Biochemist: The target is a cupin type-2 domain-containing protein from Actinoplanes utahensis.

Target sequence: MTTSDRCVIVASSAGSYEGKQGHTFLAGISRTTAGSTQLCLHVMELPPATAAKPHLHAGHESAAFIVSGEVDVHHGPGLIHLDRAGPGDFVFIPAGVPHVPVNRSPDTPAIIVLARTDPNEQESVELLDIEIPEPARI

Starting minibinder: DSAAIEAALSKKSTDELYEMLDEVMAIYIKLRRQGYSRDSPDSEIFREVYATLRALRRVVLRRQREQ

The predicted pose of the binder on its target:
Amino acid sequence: MTTSDRCVIVASSAGSYEGKQGHTFLAGISRTTAGSTQLCLHVMELPPATAAKPHLHAGHESAAFIVSGEVDVHHGPGLIHLDRAGPGDFVFIPAGVPHVPVNRSPDTPAIIVLARTDPNEQESVELLDIEIPEPARI
Amino acid sequence: DSAAIEAALSKKSTDELYEMLDEVMAIYIKLRRQGYSRDSPDSEIFREVYATLRALRRVVLRRQREQ
């Protein structure tokens, strides 16, 4: 039972789950874990050589902080924009903007803190079923 | 004809292509929310929108690589 007069501590040992977009999420802050009404906050891991599924979040903004590893973020209409985020970087994802994180490292996972203006992390995920562009070779 | 469409699109400015891509993407998303998919057998309009989206995307990505 959630009460409005207490802070809630969600232990790091509370478990993990697989998201619709193909990420593994560690237990975090949500309606289920903490009784939040307006936001969620999770840690997600994107394994080496792994791409998520292209998606968007209707009506909700997201923010990410990269704890470790590097992530290629394909974003925008048709996923035509590409930016790389590394440790210490922040990523803001406006509501309704197509995006997909891709970890192109062969051996290093990316660890990311993710917040969204939705108390249920999976509720607003809309999969797009479009291809992820290949980046130019370095 | 996909080749003819891409040829016409290649004549557009980069700003025009971005505007068109944004508009077509919005239509694509709207159709998906209505339940259309690439695998629906009688979704001619959806397949045409999807093909246009892919053509726009291909032209834009090609132009980016050439810069």

Structural biologist: All structures and outcomes here are computed, not measured, with each effect judged at a predicted binding interface.

Biochemist: What does L21E/R32Q/R38E/Y50L do to the binder?

Structural biologist: In helix 2, L21 rests on the target's P77 and I80, while R32 lies against its L128 and hydrogen-bonds to its L127 backbone. Loop residue R38 pairs with target D129, and Y50 in helix 3 grazes D129 and E131. Predicted binding is much weaker, with no reliable pose. Placing carboxylates on a hydrophobic patch and opposite an aspartate is probably costly.

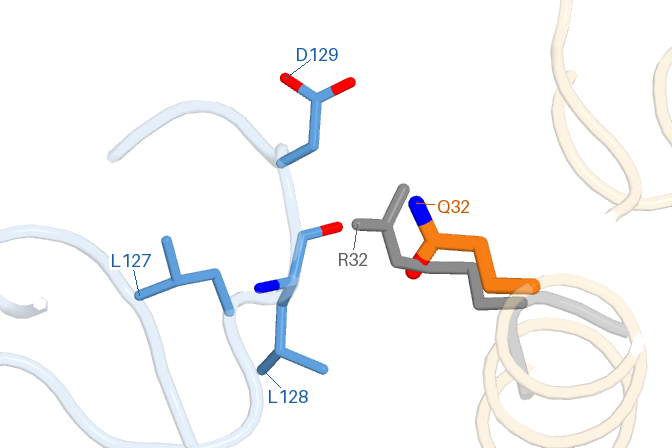
R32Q on the parent's pose near target L127, L128 and D129, with the old side chain gray, the new one orange and target residues blue. In every panel, a dashed line is a polar contact in that particular model; the text follows the consensus of the predictions, so the two can differ.

Biochemist: And I29K/R54K/R57M/V60H?

Structural biologist: I29 in helix 2 touches target L56. In helix 3, R54 forms a salt bridge with target E131, V60 touches I80, and R57 lies along G78, E131 and P133, hydrogen-bonding to the first two backbones. The predicted effect is strongly negative, and the binder cannot be placed reliably. Methionine's side chain cannot make those bonds, and two hydrophobic contacts turn polar; either could matter.

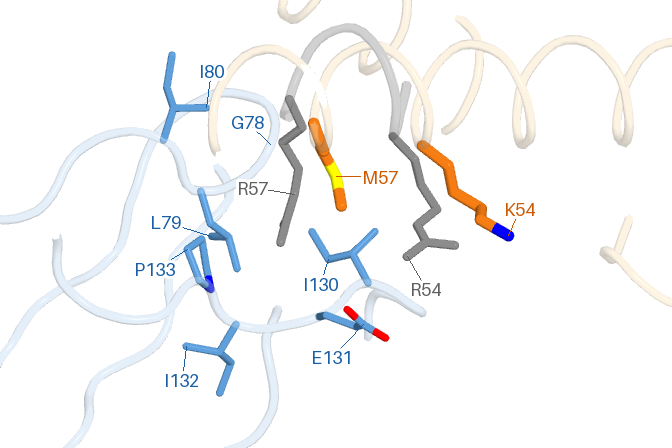
R57M and R54K near target G78, I80, E131 and P133.

Biochemist: What about L21I/R32Q/A51E?

Structural biologist: L21 and R32 meet the target's P77/I80 patch and L127/L128 loop, respectively; A51 in helix 3 has no consistent partner. Predicted binding is reduced. I21 keeps both contacts and E51 gains none. Q32 still bonds to L127 but leaves L128, and the binder's Y28 loses its hydrogen bond to the L128 backbone, suggesting a looser hold on that loop.

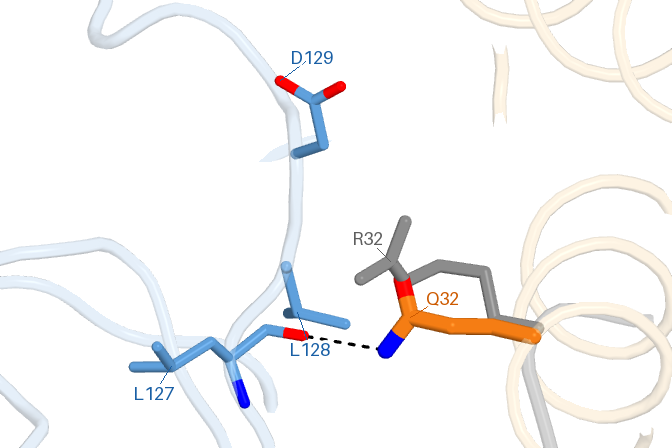
R32Q beside target L127, L128 and D129.

Biochemist: How does Y18E/R32N/R57Y/Q64I fare?

Structural biologist: Y18 in helix 2 leans on target I80, and Q64 in helix 3 bonds to that residue's backbone; R32 and R57 also bond to target backbone. The variant is far inferior by the score and lacks a dependable pose. Changing three backbone-binding side chains together may remove too much anchoring.

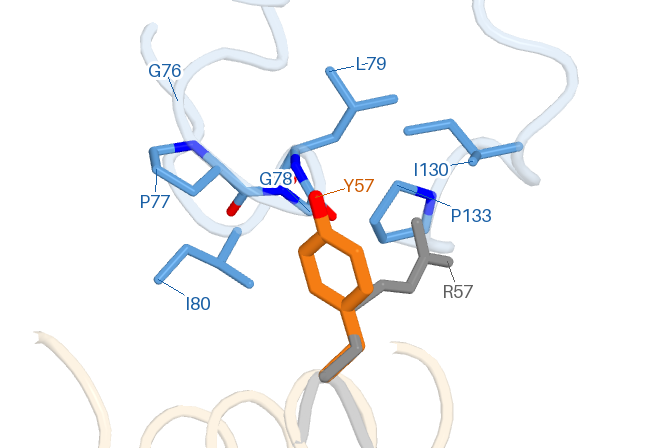
R57Y on the parent's pose, near target P77, G78, I80 and P133.

Biochemist: And D22L/R32Q/L61V/Q64E?

Structural biologist: D22 in helix 2 touches target P77, and L61 in helix 3 spans I80 and P133. R32 and Q64 hold the target's L127 and I80 backbones. Predicted binding is weaker. L22 keeps P77, Q32 adds a bond to the D129 backbone, and binder Y18 shifts from I80 to P77 and H81. But V61 misses P133, E64 disengages, and binder M25 and Y28 lose contacts with L128. Those losses apparently outweigh the gains.

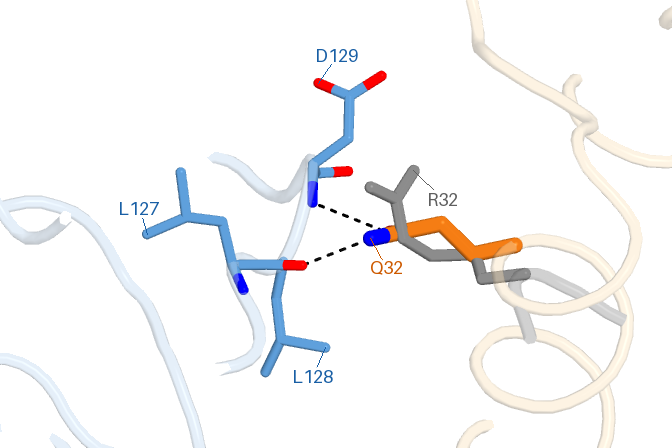
R32Q alongside target L127, L128 and D129.

Biochemist: What happens with R33F/L53K/R57I?

Structural biologist: R33 in helix 2 pairs with target E126, L53 in helix 3 brushes I130, and R57 bridges the G78 and E131 backbones. This is predicted to be highly deleterious, leaving no credible pose. Hydrophobic replacements can make neither arginine's polar bonds, which may explain it.

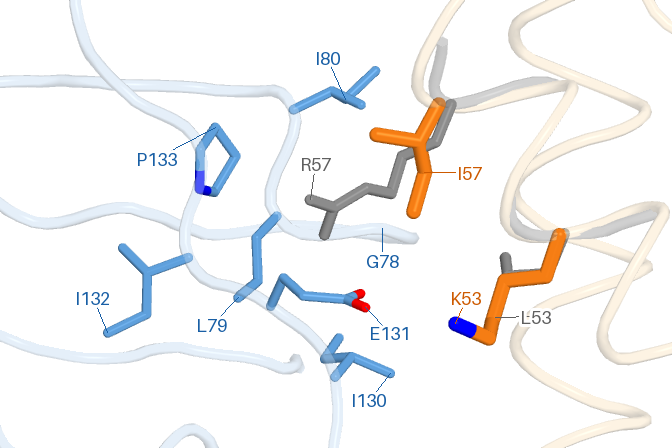
R57I and L53K on the parent's pose, near target G78, I130 and E131.

Biochemist: And M25L/R33I/R57Y/Q64K?

Structural biologist: M25 in helix 2 nestles among the target's P77, P98 and L128; the others supply the E126 salt bridge and bonds to the G78, E131 and I80 backbones. Predicted binding is greatly reduced, and the placement is uncertain. Lost polar anchors are again plausible, so leucine itself cannot be judged.

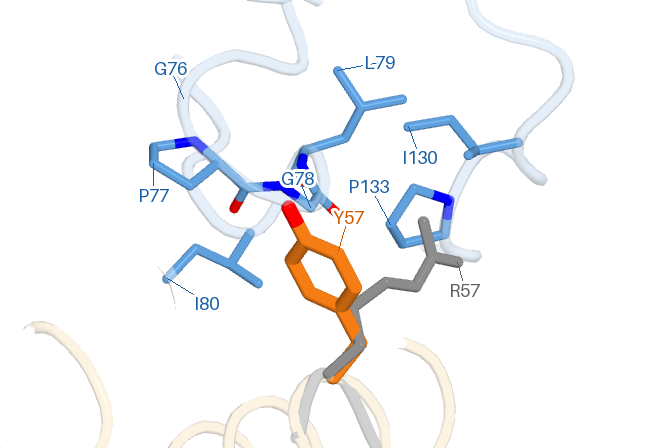
R57Y on the parent's pose, beside target P77, G78 and I80.

Biochemist: What about M25Q/R54Y/V60P?

Structural biologist: M25 occupies that hydrophobic cluster, R54 pairs with target E131, and V60 touches I80. The predicted effect is sharply negative, without a trustworthy pose. Glutamine brings an amide into nonpolar surroundings, and proline probably disrupts helix 3.

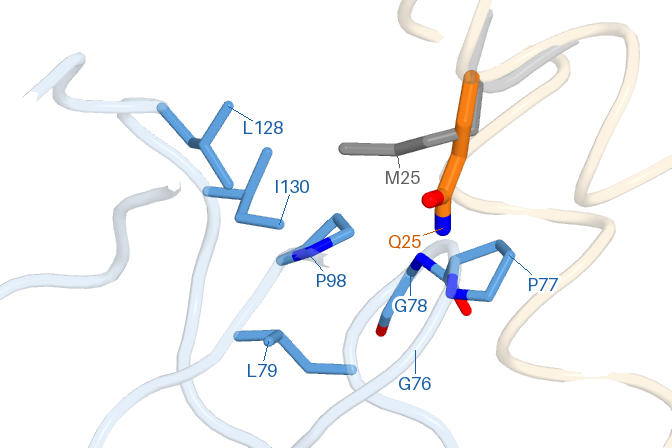
M25Q on the parent's pose, among target P77, P98 and L128.

Biochemist: And Y18Q/Y28H/I29A/R33I?

Structural biologist: All sit in helix 2. Y28 bonds to the target's L128 and D129 backbones and rests on I130; Y18, I29 and R33 meet I80, L56 and E126, respectively. Predicted binding is far weaker, with no settled pose. Histidine may lack tyrosine's reach, alanine offers little packing, and isoleucine cannot form a salt bridge.

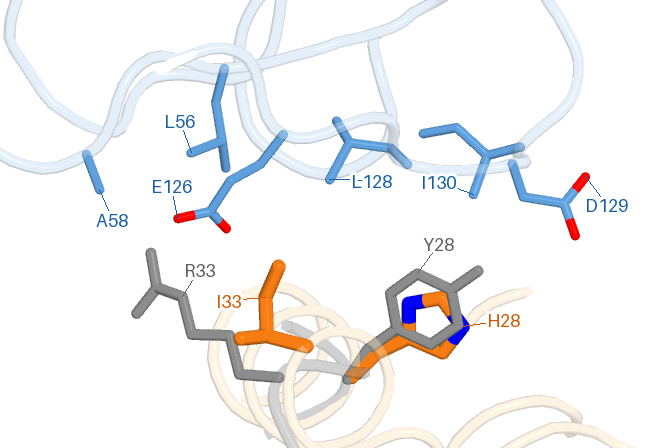
R33I and Y28H on the parent's pose, near target E126, L128, D129 and I130.

Biochemist: What does S10E/D22A/V49T/Q64R do?

Structural biologist: S10 in helix 1 and V49 in helix 3 have no regular partners; D22 touches target P77, and Q64 bonds to the I80 backbone. Predicted binding is essentially unchanged, so the parent stays. A22 and R64 preserve those contacts, which may explain the tolerance. Binder Y18 gains P77, while V60 loses I80.

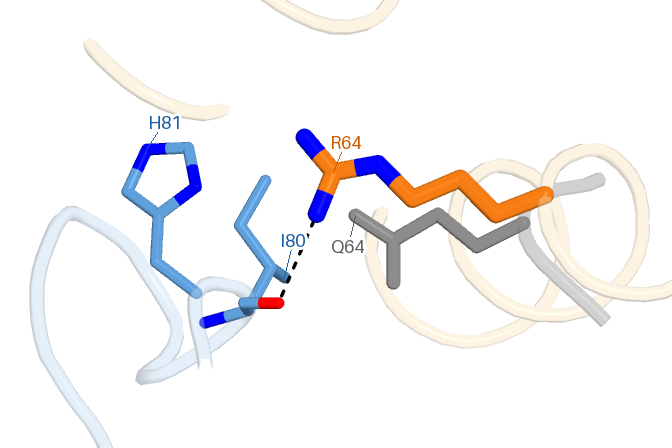
Q64R beside target I80 and H81.

Biochemist: And S10E/Y18E/L21I/Q64R?

Structural biologist: S10 is free of the target, Y18 and L21 both touch its I80, L21 also meets P77, and Q64 holds the I80 backbone. Predicted binding is improved, making this the new parent. E18 and I21 retain the packing, R64 bonds to target H81, and binder R57 trades P133 for I130. S10E/Q64R also appeared in the neutral variant, hinting at a benefit from Y18E or L21I, but nothing isolates either, and the contacts offer no clear explanation.

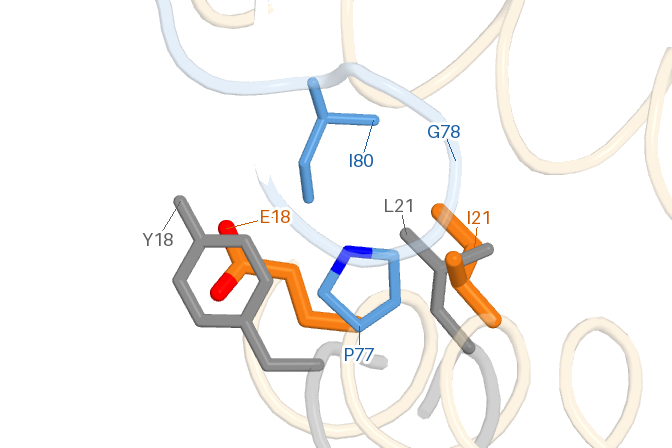
L21I and Y18E near target P77, G78 and I80.

Biochemist: From that parent, what about Y28M/L53Y/R65M?

Structural biologist: Y28 holds the target's L128 and D129 backbones and touches I130. In helix 3, L53 skims I130 and R65 skims A136. The variant is much inferior by the score, with no convincing pose. Methionine lacks the hydroxyl for those bonds, and Y53 might crowd the interface.

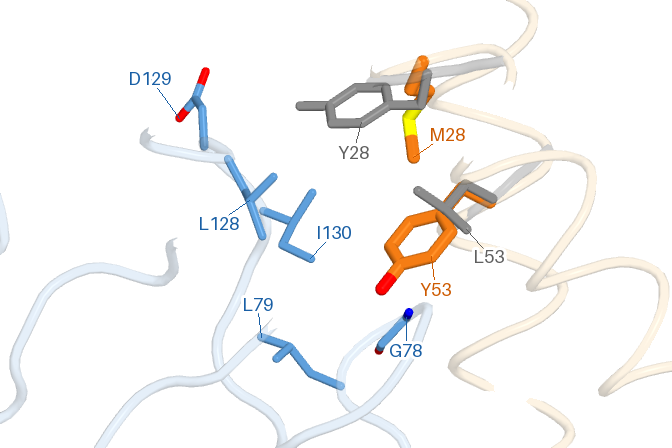
Y28M and L53Y on the parent's pose, near target L128, D129 and I130.

Biochemist: And R54M/R57Q/V60I?

Structural biologist: In this parent, both arginines form salt bridges with target E131. R57 also bonds to the G78 and E131 backbones and lies against G78 and I130, while V60 touches I80. Predicted binding is stronger, and all three substitutions carry forward. Q57 keeps both backbone bonds and contacts I80 and P133, M54 rests on I130 and E131, and I60 keeps I80. Binder I21 gains G78 and Y50 gains I130, though E18 leaves I80. Closer packing with the backbone bonds intact seems to outweigh the lost salt bridges.

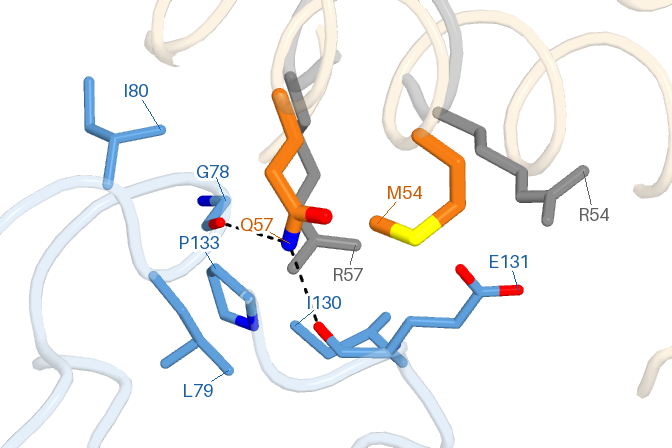
R57Q and R54M near target G78, I80, I130, E131 and P133.

Biochemist: What does I29L/M54R/Q57V then do?

Structural biologist: I29 touches target L56, M54 covers I130 and E131, and Q57 links the G78 and E131 backbones. The predicted effect is strongly negative. L29 keeps L56 and R54 restores its salt bridge, but V57 merely rests on G78 and I80. Binder M25 and Y28 also lose contacts with L128. Since earlier parents tolerated R54, the missing backbone bonds are the likelier cause.

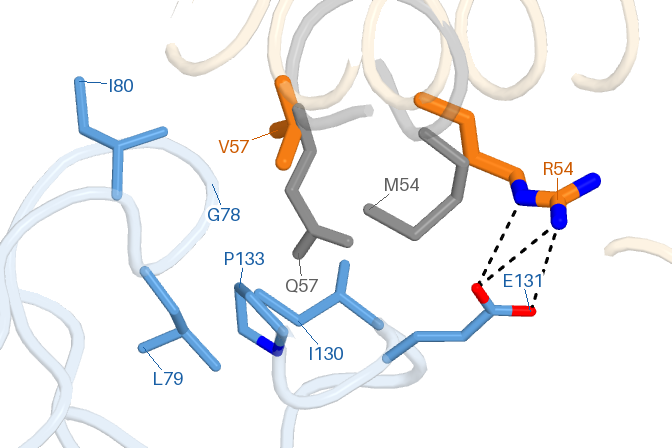
Q57V and M54R near target G78, I80, I130 and E131.

Biochemist: And Y50E/M54L/R58N?

Structural biologist: Y50 and M54 share target I130, M54 also touches E131, and R58, likewise in helix 3, grazes E131. Predicted binding is greatly reduced. E50 sits near target D129, L54 keeps only E131, and N58 has no lasting contact. Binder M25 gains I130, but Y28 loses its L128 bond. Charge repulsion and lost packing probably both contribute.

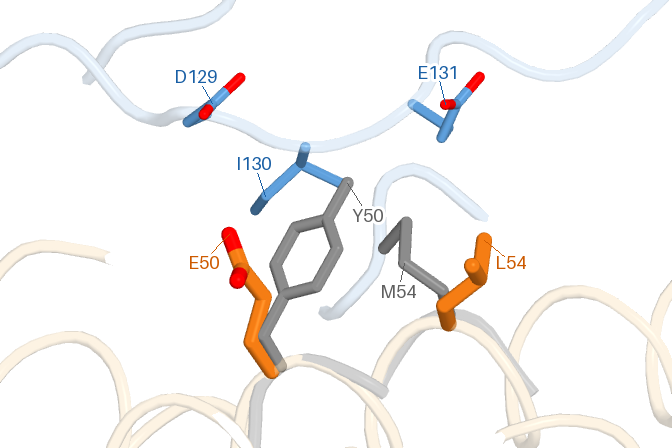
Y50E and M54L beside target D129, I130 and E131.

Biochemist: How about S13P/I27R/R64F?

Structural biologist: Loop residue S13 and helix 2's I27 have no steady partners, while R64 here bonds to the target's I80 backbone. This is predicted to be deleterious. P13 and R27 stay uninvolved, F64 only grazes I80, and binder Q57 loses contact with it. The missing hydrogen bond is a plausible cause, though effects on the binder's fold remain possible.

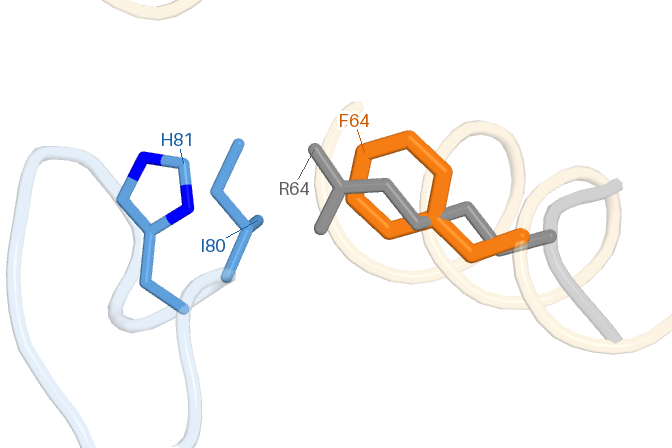
R64F beside target I80 and H81.

Biochemist: And D22E/Q57E/R64V?

Structural biologist: D22 now only brushes target P77, while Q57 and R64 hold the G78, E131 and I80 backbones. Predicted binding is much weaker, and no reliable pose emerges. Glutamate matches glutamine's shape but cannot donate hydrogen bonds and may repel E131; valine's side chain cannot donate them either.

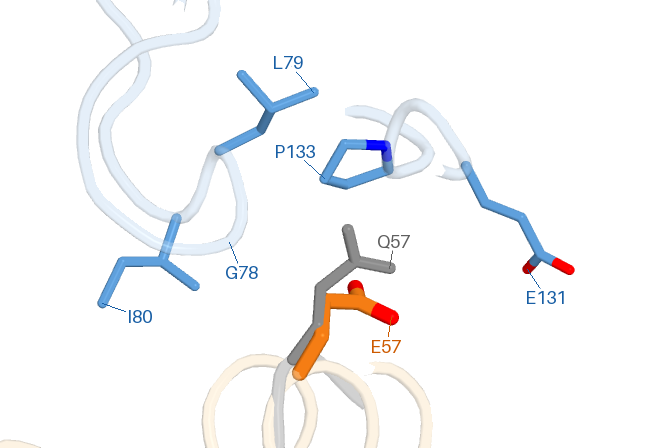
Q57E on the parent's pose, near target G78, I80 and E131.

Biochemist: What about I21M/D22L/R32E?

Structural biologist: I21 lies across the target's P77, G78 and I80, D22 skims P77, and R32 holds L127 and L128. The predicted effect is very negative, with the pose unresolved. E32 may be responsible, removing a donor and adding negative charge beside an acidic loop.

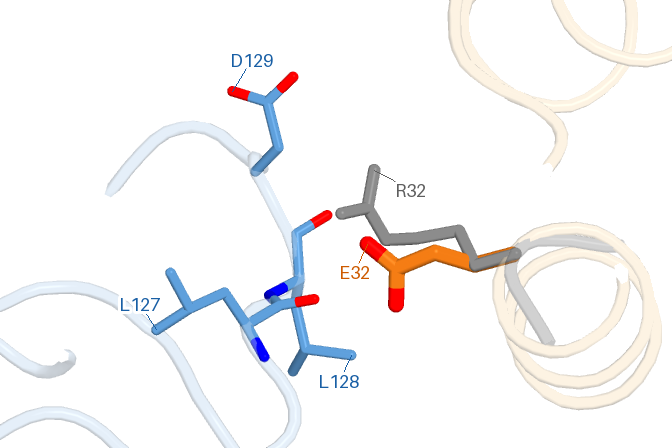
R32E on the parent's pose, near target L127, L128 and D129.

Biochemist: And I21H/I29T/Q57Y/R64Y?

Structural biologist: I21 and I29 cover the target's P77/I80 patch and L56, while Q57 and R64 bond to its backbone. The variant is far inferior by the score, and it binds in a different predicted pose. H21 only skims P77, T29 moves to target A58, Y64 rests on I80, and Y57 lies among P77, G78, P98, L128 and I130. That packing apparently cannot replace the backbone bonds.

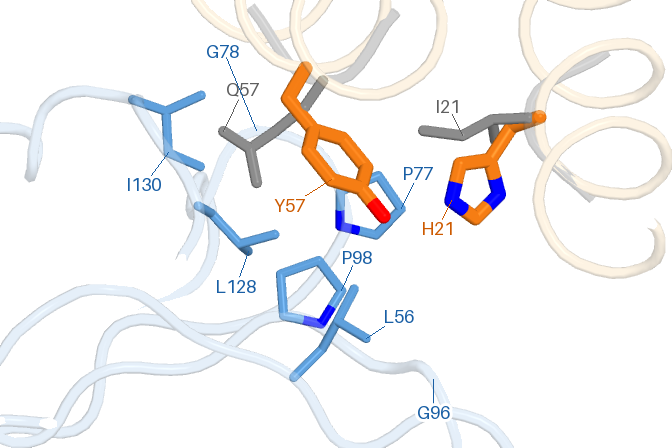
Q57Y and I21H near target P77, G78, P98 and L128, with the parent laid onto the variant's pose.

Biochemist: Which design is best overall?

Structural biologist: The one carrying S10E/Y18E/L21I/R54M/R57Q/V60I/Q64R. Its predicted binding is far stronger than the starting design's, and its interface is modelled with confidence.

Final sequence: DSAAIEAALEKKSTDELEEMIDEVMAIYIKLRRQGYSRDSPDSEIFREVYATLMALQRVILRRRREQ

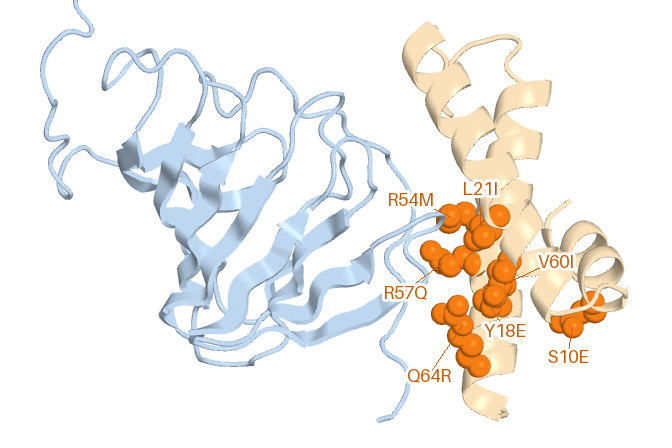
The final complex, with the target pale blue, the binder pale orange and side chains that differ from the start as orange spheres.

Biochemist: So what does this target want from a binder?

Structural biologist: The predictions favor hydrophobic packing combined with hydrogen bonds to loop backbones. Binder I21, I60 and L61 cover target I80, M25 sits among P77, P98 and L128, I29 meets L56, and Y50 and M54 cover I130. Side chains that can donate hydrogen bonds hold the target's backbone: Y28 at L128 and D129, R32 at L127, Q57 at G78 and E131, and R64 at I80. R33 and R38 complement its E126 and D129, whereas salt bridges to E131 appear dispensable.

Because substitutions came in groups, individual roles remain inferences. Still, the predictions argue against polar residues at binder positions 21, 25 and 29, proline within helix 3, acids facing the target's stretch from E126 to E131, and replacements that give up the backbone bonds at binder positions 28, 32, 57 and 64.